Researcher: The target is single-stranded DNA-binding protein, mitochondrial-like isoform X1, from Centruroides sculpturatus.

Target sequence: MNDCINQVTLLGRVGMDPQMRGSESNKVLIFTLATNTNYKYGSGETRQKTEWHRISVFREHLRSNLNQYLKKGSRVFVQGRIMYGEIKDSSGISHVTTTIVADDVVFLGDSRSRQIEQDED

Starting minibinder: SELRRELEEYGSVDFNIVKDFVEEYGTEELMEELEDISDDFGEAIEEAGEEEEGEVYEAALVLLLKLVDFVEEEYNQ

Predicted structure:
């Protein structure tokens, strides 16, 4: 019985062309996604922080589509689950790893997409 | 193997398990074992489709890929 919720929703820009990692059976597509958070301080000053999220894609139809169309700078909506792992290195120091496993990725409109539709007309 | 079990069952790996493996069998055998485990996890993910059972193997495979990075760093020289 699963009485928990693990859901991450992100809207941002892709930071790298995607990478397909592994062999014939090791099929994971990986990219980074940037999101910006604006902080407003008591002084009224606003600062921006960029968070970089590692996205892993296992679903074959998503991998195929993203490998063909996703490029650095693409604006996408991602919904998925966050996962953590831990590796204790040879010195005994633990390294926490994290990734967001995408359940869905949706391309959003941008000026490049709008130009493509105009050219086809 | 103990390495496979650690990856699959707990979501964490102590690198000393890797070092013990290398001491007994060598780095080439380790990389073959990791590739075999990776292939098995990939097949399990495909067999599960969109079912929640596949999430265990997704987590395991992500961890395995990170472990490969550590192996390359430790034994690259």
């Amino acid at each position: 019985m699963n009485d928990c919720i693990n859901q991450v929703t992100l809207l941002g820009r892709v930071g790298m062309d995607p990478q397909m990692r592994g062999s014939e059976s090791n099929k994971v597509l990986i990219f980074t996604l940037a999101t910006n958070t604006n902080y407003k301080y008591g002084s009224g000053e606003t600062r921006q922080k960029t968070e970089w999220h590692r996205i892993s894609v296992f679903r074959e139809h998503l991998r195929s589509n993203l490998n063909q169309y996703l490029k650095k700078g693409s604006r996408v909506f991602v919904q998925g689950r966050i996962m953590y792992g831990e590796i204790k290195d040879s010195s005994g120091i633990s390294h926490v790893t994290t990734t967001i496993v995408a359940d869905d990725v949706v391309f959003l409109g941008d000026s490049r997409s709008r130009q493509i539709e105009q050219d086809e007309d | 193997s103990e390495l496979r079990r650690e990856l699959e069952e707990y979501g964490s790996v102590d690198f000393n398990i890797v070092k013990d493996f290398v001491e007994e069998y060598g780095t080439e055998e380790l990389m073959e074992e990791l590739e075999d485990i990776s292939d098995d996890f990939g097949e399990a993910i495909e067999e599960a489709g969109e079912e929640e059972e596949g999430e265990v193997y997704e987590a395991a495979l992500v961890l395995l890929l990170k472990l490969v990075d550590f192996v390359e760093e430790e034994y690259n020289q």

Modeller: All structures and binding effects here are predicted rather than measured.

Researcher: Does the binder mutant Lys66→Ala outperform the starting design?

Modeller: No, they are predicted to perform alike. On binder helix 4, lysine lies against target Thr97 and the similarly charged Arg54. Alanine keeps only Thr97, so lost packing may offset relieved repulsion. The start remains the working design.

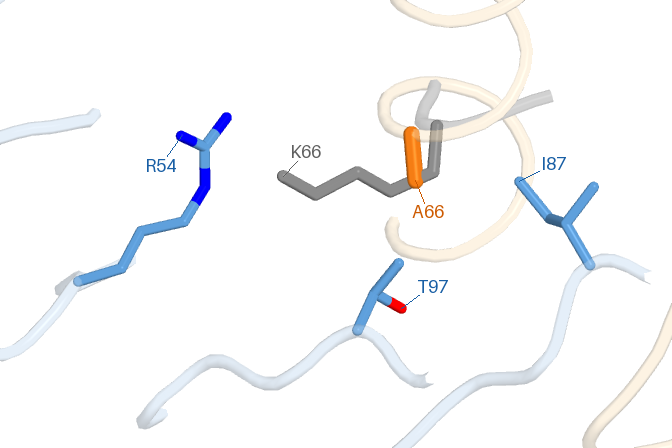
Lys66→Ala, with the old side chain gray, the new one orange, and target Arg54, Ile87 and Thr97 blue. Only one of the repeated predictions is pictured each time, with dashes for its possible hydrogen bonds; some don't hold up in repeat predictions, and the text doesn't count them.

Researcher: Does Leu63→Gln favour binding or disfavour it?

Modeller: It strongly disfavours predicted binding, so leucine stays. This helix 4 residue trades packing against target Gly85 and Ile87 for hydrogen bonds to Thr97 and the Glu86 backbone. These probably cannot repay the cost of burying a polar amide.

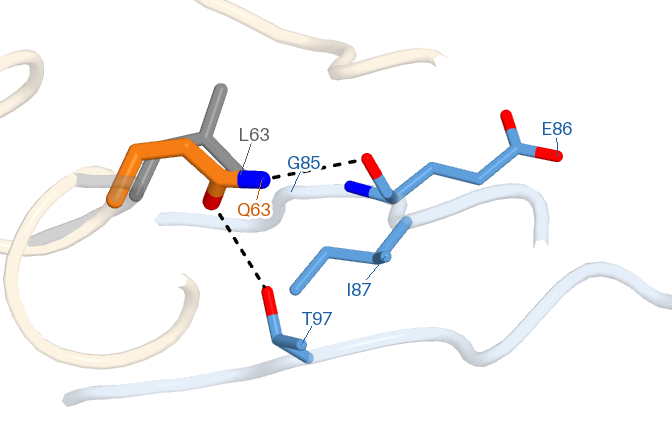
Leu63→Gln beside target Gly85, Glu86, Ile87 and Thr97.

Researcher: With Lys66→His, would the complex be more or less stable?

Modeller: About equally stable in the model, so the working design stands. Histidine still rests against target Arg54 and Thr97, hydrogen-bonds to both and avoids the like-charge pairing, yet brings no clear benefit.

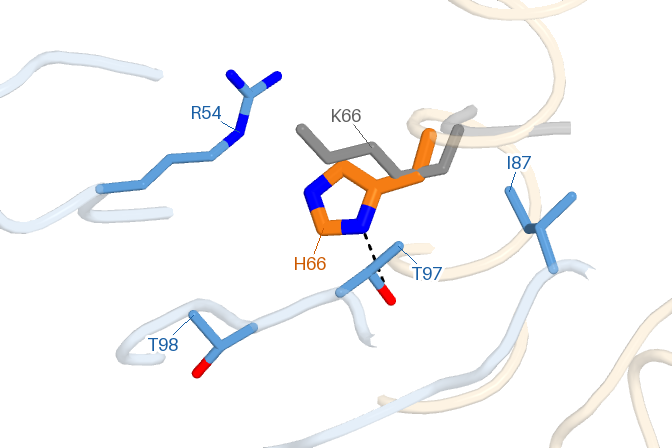
Lys66→His near target Arg54, Thr97 and Thr98.

Researcher: Does Thr27→Leu + Glu50→Asp + Lys66→His + Phe70→Arg improve binding?

Modeller: Yes, predicted binding improves, and this becomes the working design. Position 27, on helix 3, has no lasting target contact either way. The shorter loop residue Asp50 loses the salt bridge to target Arg59, while His66 retains packing against target Arg54 and Thr97. On helix 4, Phe70 lay against target Ile87, Asp89 and His95, whereas arginine only grazes Ile87 and His95. These contacts don't explain the gain, and no single replacement can take the credit.

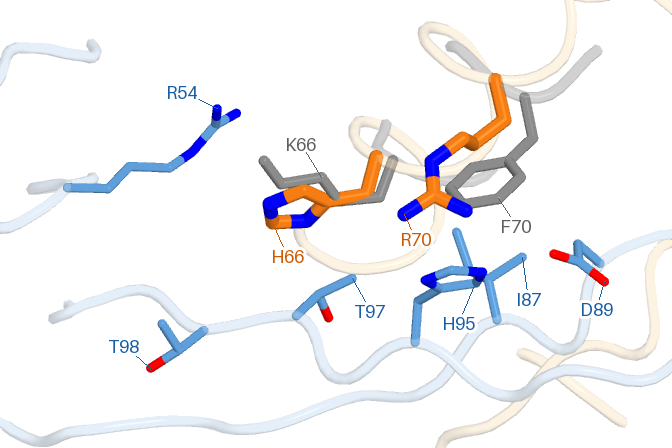
Lys66→His + Phe70→Arg near target Arg54, Ile87, Asp89, His95 and Thr97.

Researcher: Does Leu27→Thr + Glu52→Asp + Leu63→Ala + His66→Ala lose affinity?

Modeller: Yes, predicted affinity falls sharply, and the mutant is dropped. Thr27 makes no stable contact, and Asp52, on helix 4, loses a faint touch on the target's N-terminus. Ala63 hardly reaches target Gly85 and Ile87, which position 66 now contacts instead of Arg54 and Thr97. Binder Gly11 also loses its backbone bond to target Glu86. Losing Leu63 is a plausible cause, given the glutamine result, but isn't isolated here.

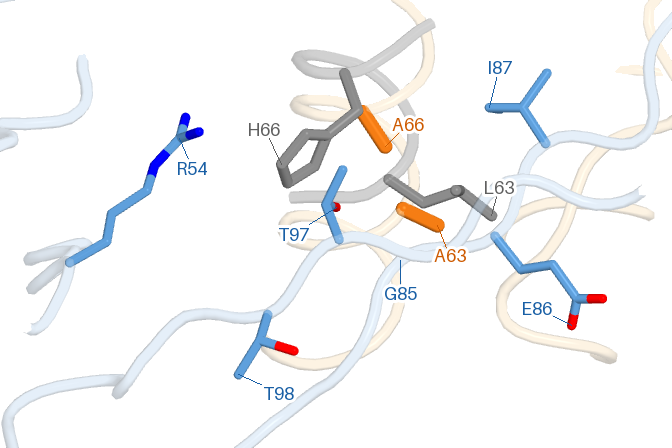
Leu63→Ala + His66→Ala beside target Arg54, Gly85, Ile87 and Thr97.

Researcher: Would Leu61→Ser bind more weakly or more strongly?

Modeller: Much more strongly, by prediction, and it is carried forward. On helix 4, serine gives up leucine's contact with target Val28, keeps Phe58 and hydrogen-bonds to Asn26. Binder Ser38 and Asp39 also gain hydrogen bonds to the target loop at Ser23 and Glu24. A small polar side chain may let that loop settle against helix 3.

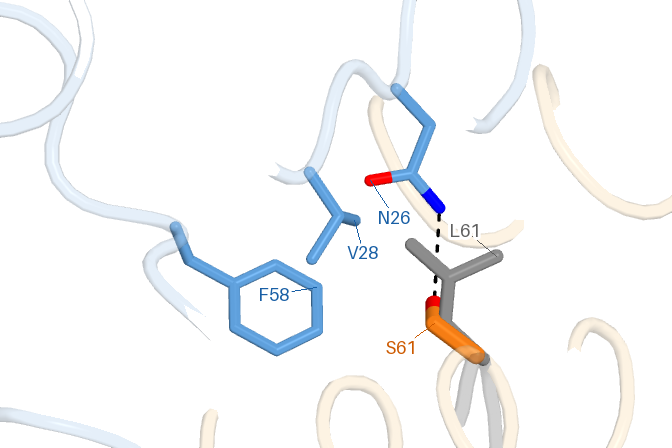
Leu61→Ser with target Asn26, Val28 and Phe58.

Researcher: Does Glu58→Met outperform the working design?

Modeller: No, computed binding is similar, so glutamate stays. This helix 4 position keeps target Phe58 but loses its salt bridge to Arg81, while binder Glu55 gains contact with target Met83. That bridge seems dispensable.

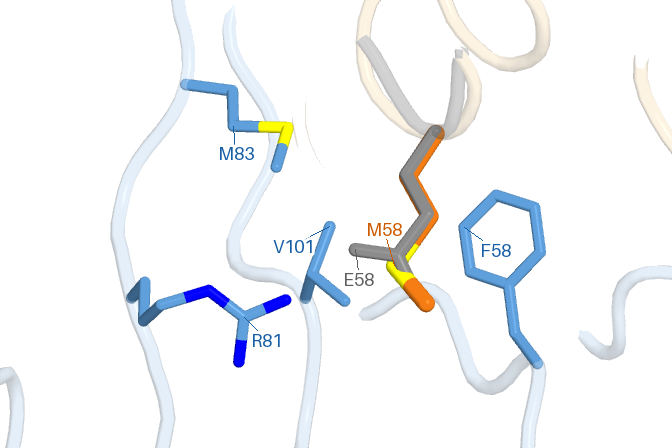
Glu58→Met near target Phe58, Arg81 and Met83.

Researcher: Is Val62→Glu favourable or unfavourable for binding?

Modeller: Neither, the prediction suggests, and valine remains. Glutamate preserves helix 4's packing against target Phe58 and Thr99 and adds hydrogen bonds to Ser56 and Thr99. These may just compensate for stripping water from its charge.

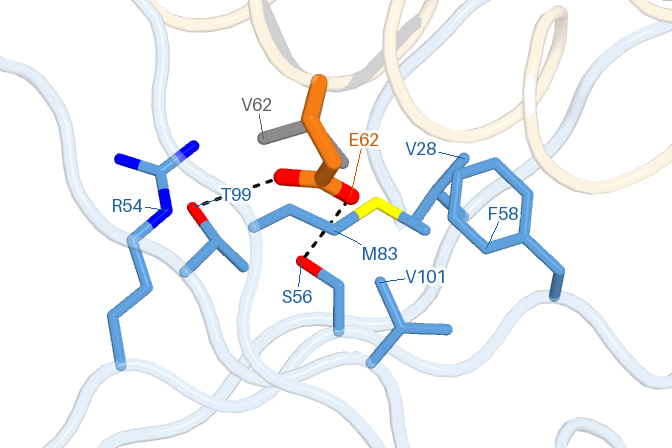
Val62→Glu among target Ser56, Phe58 and Thr99.

Researcher: Would Glu52→Lys + Glu58→Tyr + Val62→Tyr + Val68→Tyr make the complex more or less stable?

Modeller: Far less stable in the model, so none of these helix 4 replacements is kept. Positions 52 and 68 still only brush target Asn2 and Arg21, respectively. Tyr58 exchanges the bridge to target Arg81 for packing against Met83 and Val101. Tyr62 leaves target Phe58 and reaches Arg54, Thr97 and Thr98. Binder Ile45, Leu65 and His66 lose contacts, suggesting that the bulky rings disturb the fit.

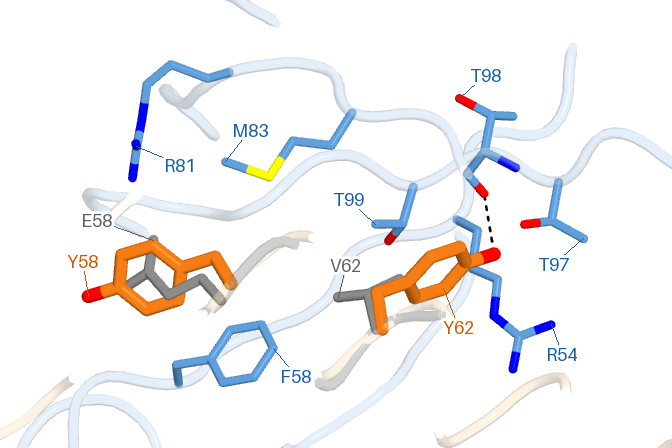
Glu58→Tyr + Val62→Tyr with target Arg54, Phe58, Arg81, Met83 and Thr98.

Researcher: Is binding improved by Gly42→Ala?

Modeller: No, predicted binding declines steeply, so glycine stays. On helix 3, it skims target Ser25 and Asn26. Alanine presses against Asn26, and binder Asp39 loses hydrogen bonds to target Ser23, Glu24 and Ser25. Even a methyl group apparently pushes this loop away.

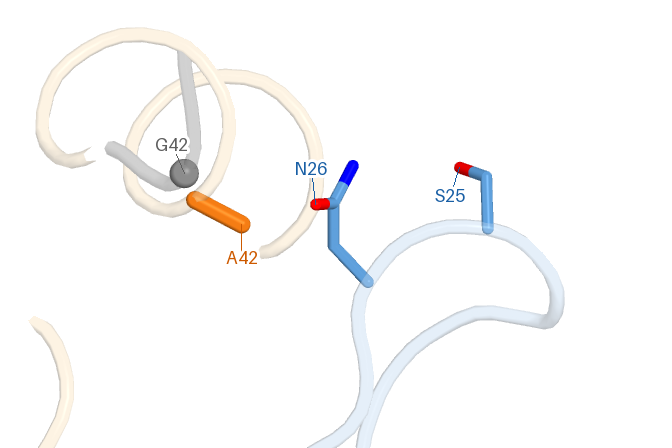
Gly42→Ala beside target Ser25 and Asn26.

Researcher: Does Phe15→Arg cost affinity?

Modeller: Yes, a large loss is predicted, and phenylalanine is retained. On helix 2, it lies against target Asp89 and forms a backbone hydrogen bond with Lys88. The mutant has no reliable modelled arrangement, so its contacts are unknown. Arginine might unsettle the neighbouring strand pairing.

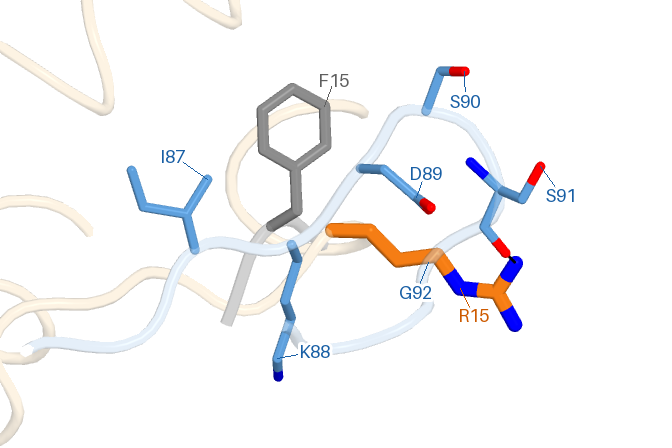
Phe15→Arg with target Ile87, Lys88, Asp89 and Ser90.

Researcher: Would Leu67→Val weaken binding or strengthen it?

Modeller: Probably neither, as the predictions are roughly equal, and leucine stays. The shorter valine on helix 4 scarcely reaches target Ile87, where leucine rested, while binder Glu58 gains contact with target Met83. Looser packing seems tolerable here.

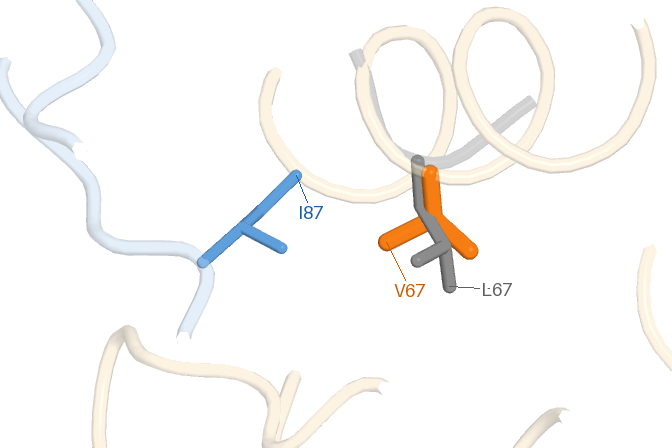
Leu67→Val beside target Ile87.

Researcher: Does Asp39→Asn outperform the working design?

Modeller: No, they are expected to bind alike, so aspartate remains. On helix 3, asparagine keeps hydrogen bonds to target Ser23 and the Ser25 backbone, though others, including that to Glu24, disappear. The negative charge appears unnecessary.

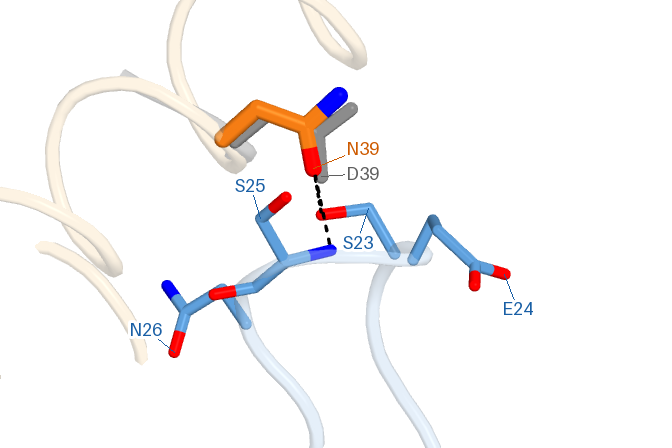
Asp39→Asn with target Ser23, Glu24 and Ser25.

Researcher: Does Ile45→Met help binding or hinder it?

Modeller: Neither, by prediction, and isoleucine is kept. Both reach from helix 3 to target Phe58, whose ring seems to accept either hydrophobic partner.

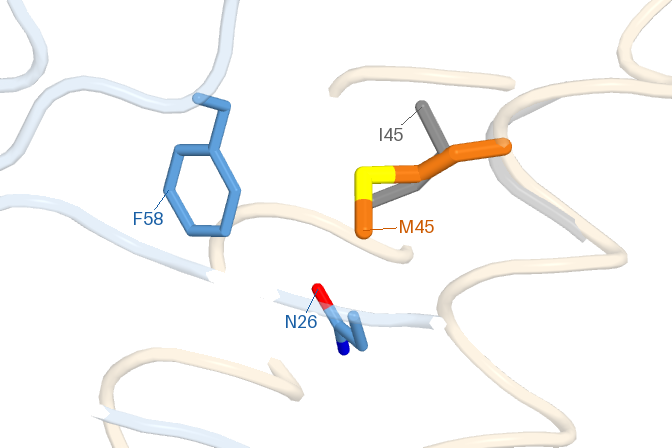
Ile45→Met near target Asn26 and Phe58.

Researcher: If Glu6→Gln goes in, is the complex more or less stable?

Modeller: More stable in the model, so it joins the working design. Neither residue, on helix 1, makes a lasting target contact. Binder Glu58 gains packing against target Met83, but that also appears in mutants with unchanged outcomes, so the contacts leave this gain unexplained.

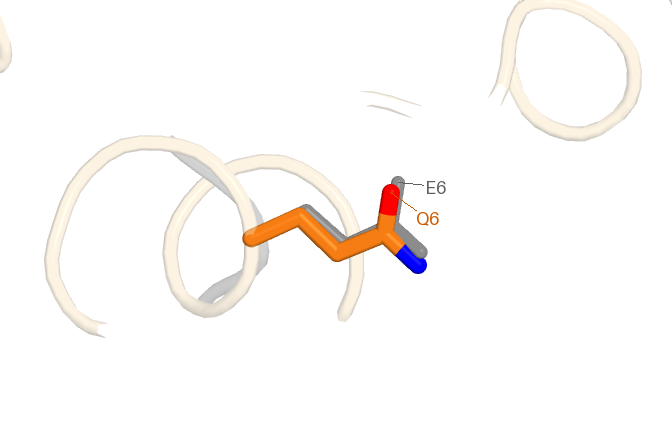
Glu6→Gln, with no target residue close enough to draw.

Researcher: Does Glu35→Leu + Ser38→Asn + Asp39→Glu + Ala59→Leu improve binding?

Modeller: No, predicted binding declines greatly, and the mutant is discarded. On helix 3, Leu35 and Asn38 make fuller contact with target Ser23, but Glu39 loses all of aspartate's hydrogen bonds to that loop. Position 59, on helix 4, still meets target Met83, while binder Glu58 loses it. The broken loop bonds may be responsible, although the replacements aren't separated.

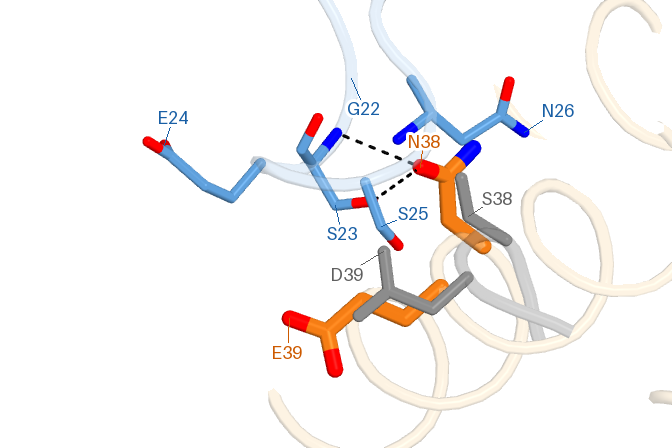
Ser38→Asn + Asp39→Glu beside target Ser23, Glu24, Ser25 and Asn26.

Researcher: Which design is best overall?

Modeller: The one carrying Glu6→Gln + Thr27→Leu + Glu50→Asp + Leu61→Ser + Lys66→His + Phe70→Arg. It is predicted to bind far better than the start, with a confidently modelled interface.

Final sequence: SELRRQLEEYGSVDFNIVKDFVEEYGLEELMEELEDISDDFGEAIEEAGDEEEGEVYEAASVLLLHLVDRVEEEYNQ

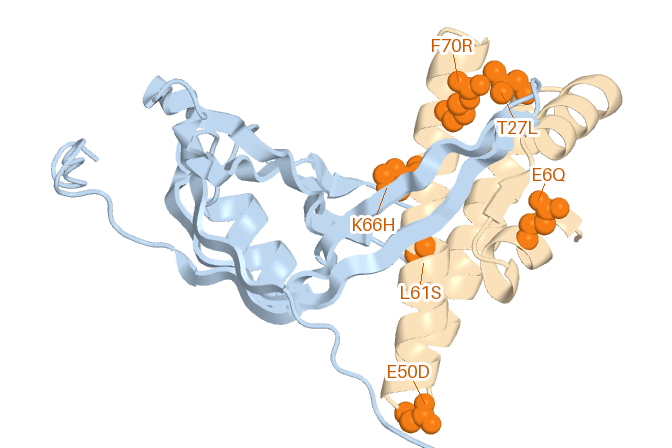
The final complex, with the target pale blue, the binder pale orange and side chains differing from the start as orange spheres.

Researcher: What does this target want from a binder?

Modeller: The predictions favour a binder that holds three areas. First, the backbone of binder Gly11, Val13 and Phe15 pairs with the target strand at Glu86 and Lys88, with phenylalanine preferred over arginine at 15.

Second, hydrophobic side chains cover the target's sheet, with binder Leu63 against target Gly85, and binder Ile45 and Val62 against target Phe58. Methionine at 45 and glutamate at 62 preserve that packing, and positions 58, 66 and 67 also tolerate some change.

Third, the target loop from Ser23 to Asn26 suits compact binder residues: serine at 61, glycine at 42, and aspartate or asparagine at 39, alongside Ser38.

The predictions argue against a polar residue at 63, added bulk beside that loop, and several large rings introduced together on helix 4. Extra hydrogen bonds alone don't guarantee better predicted binding.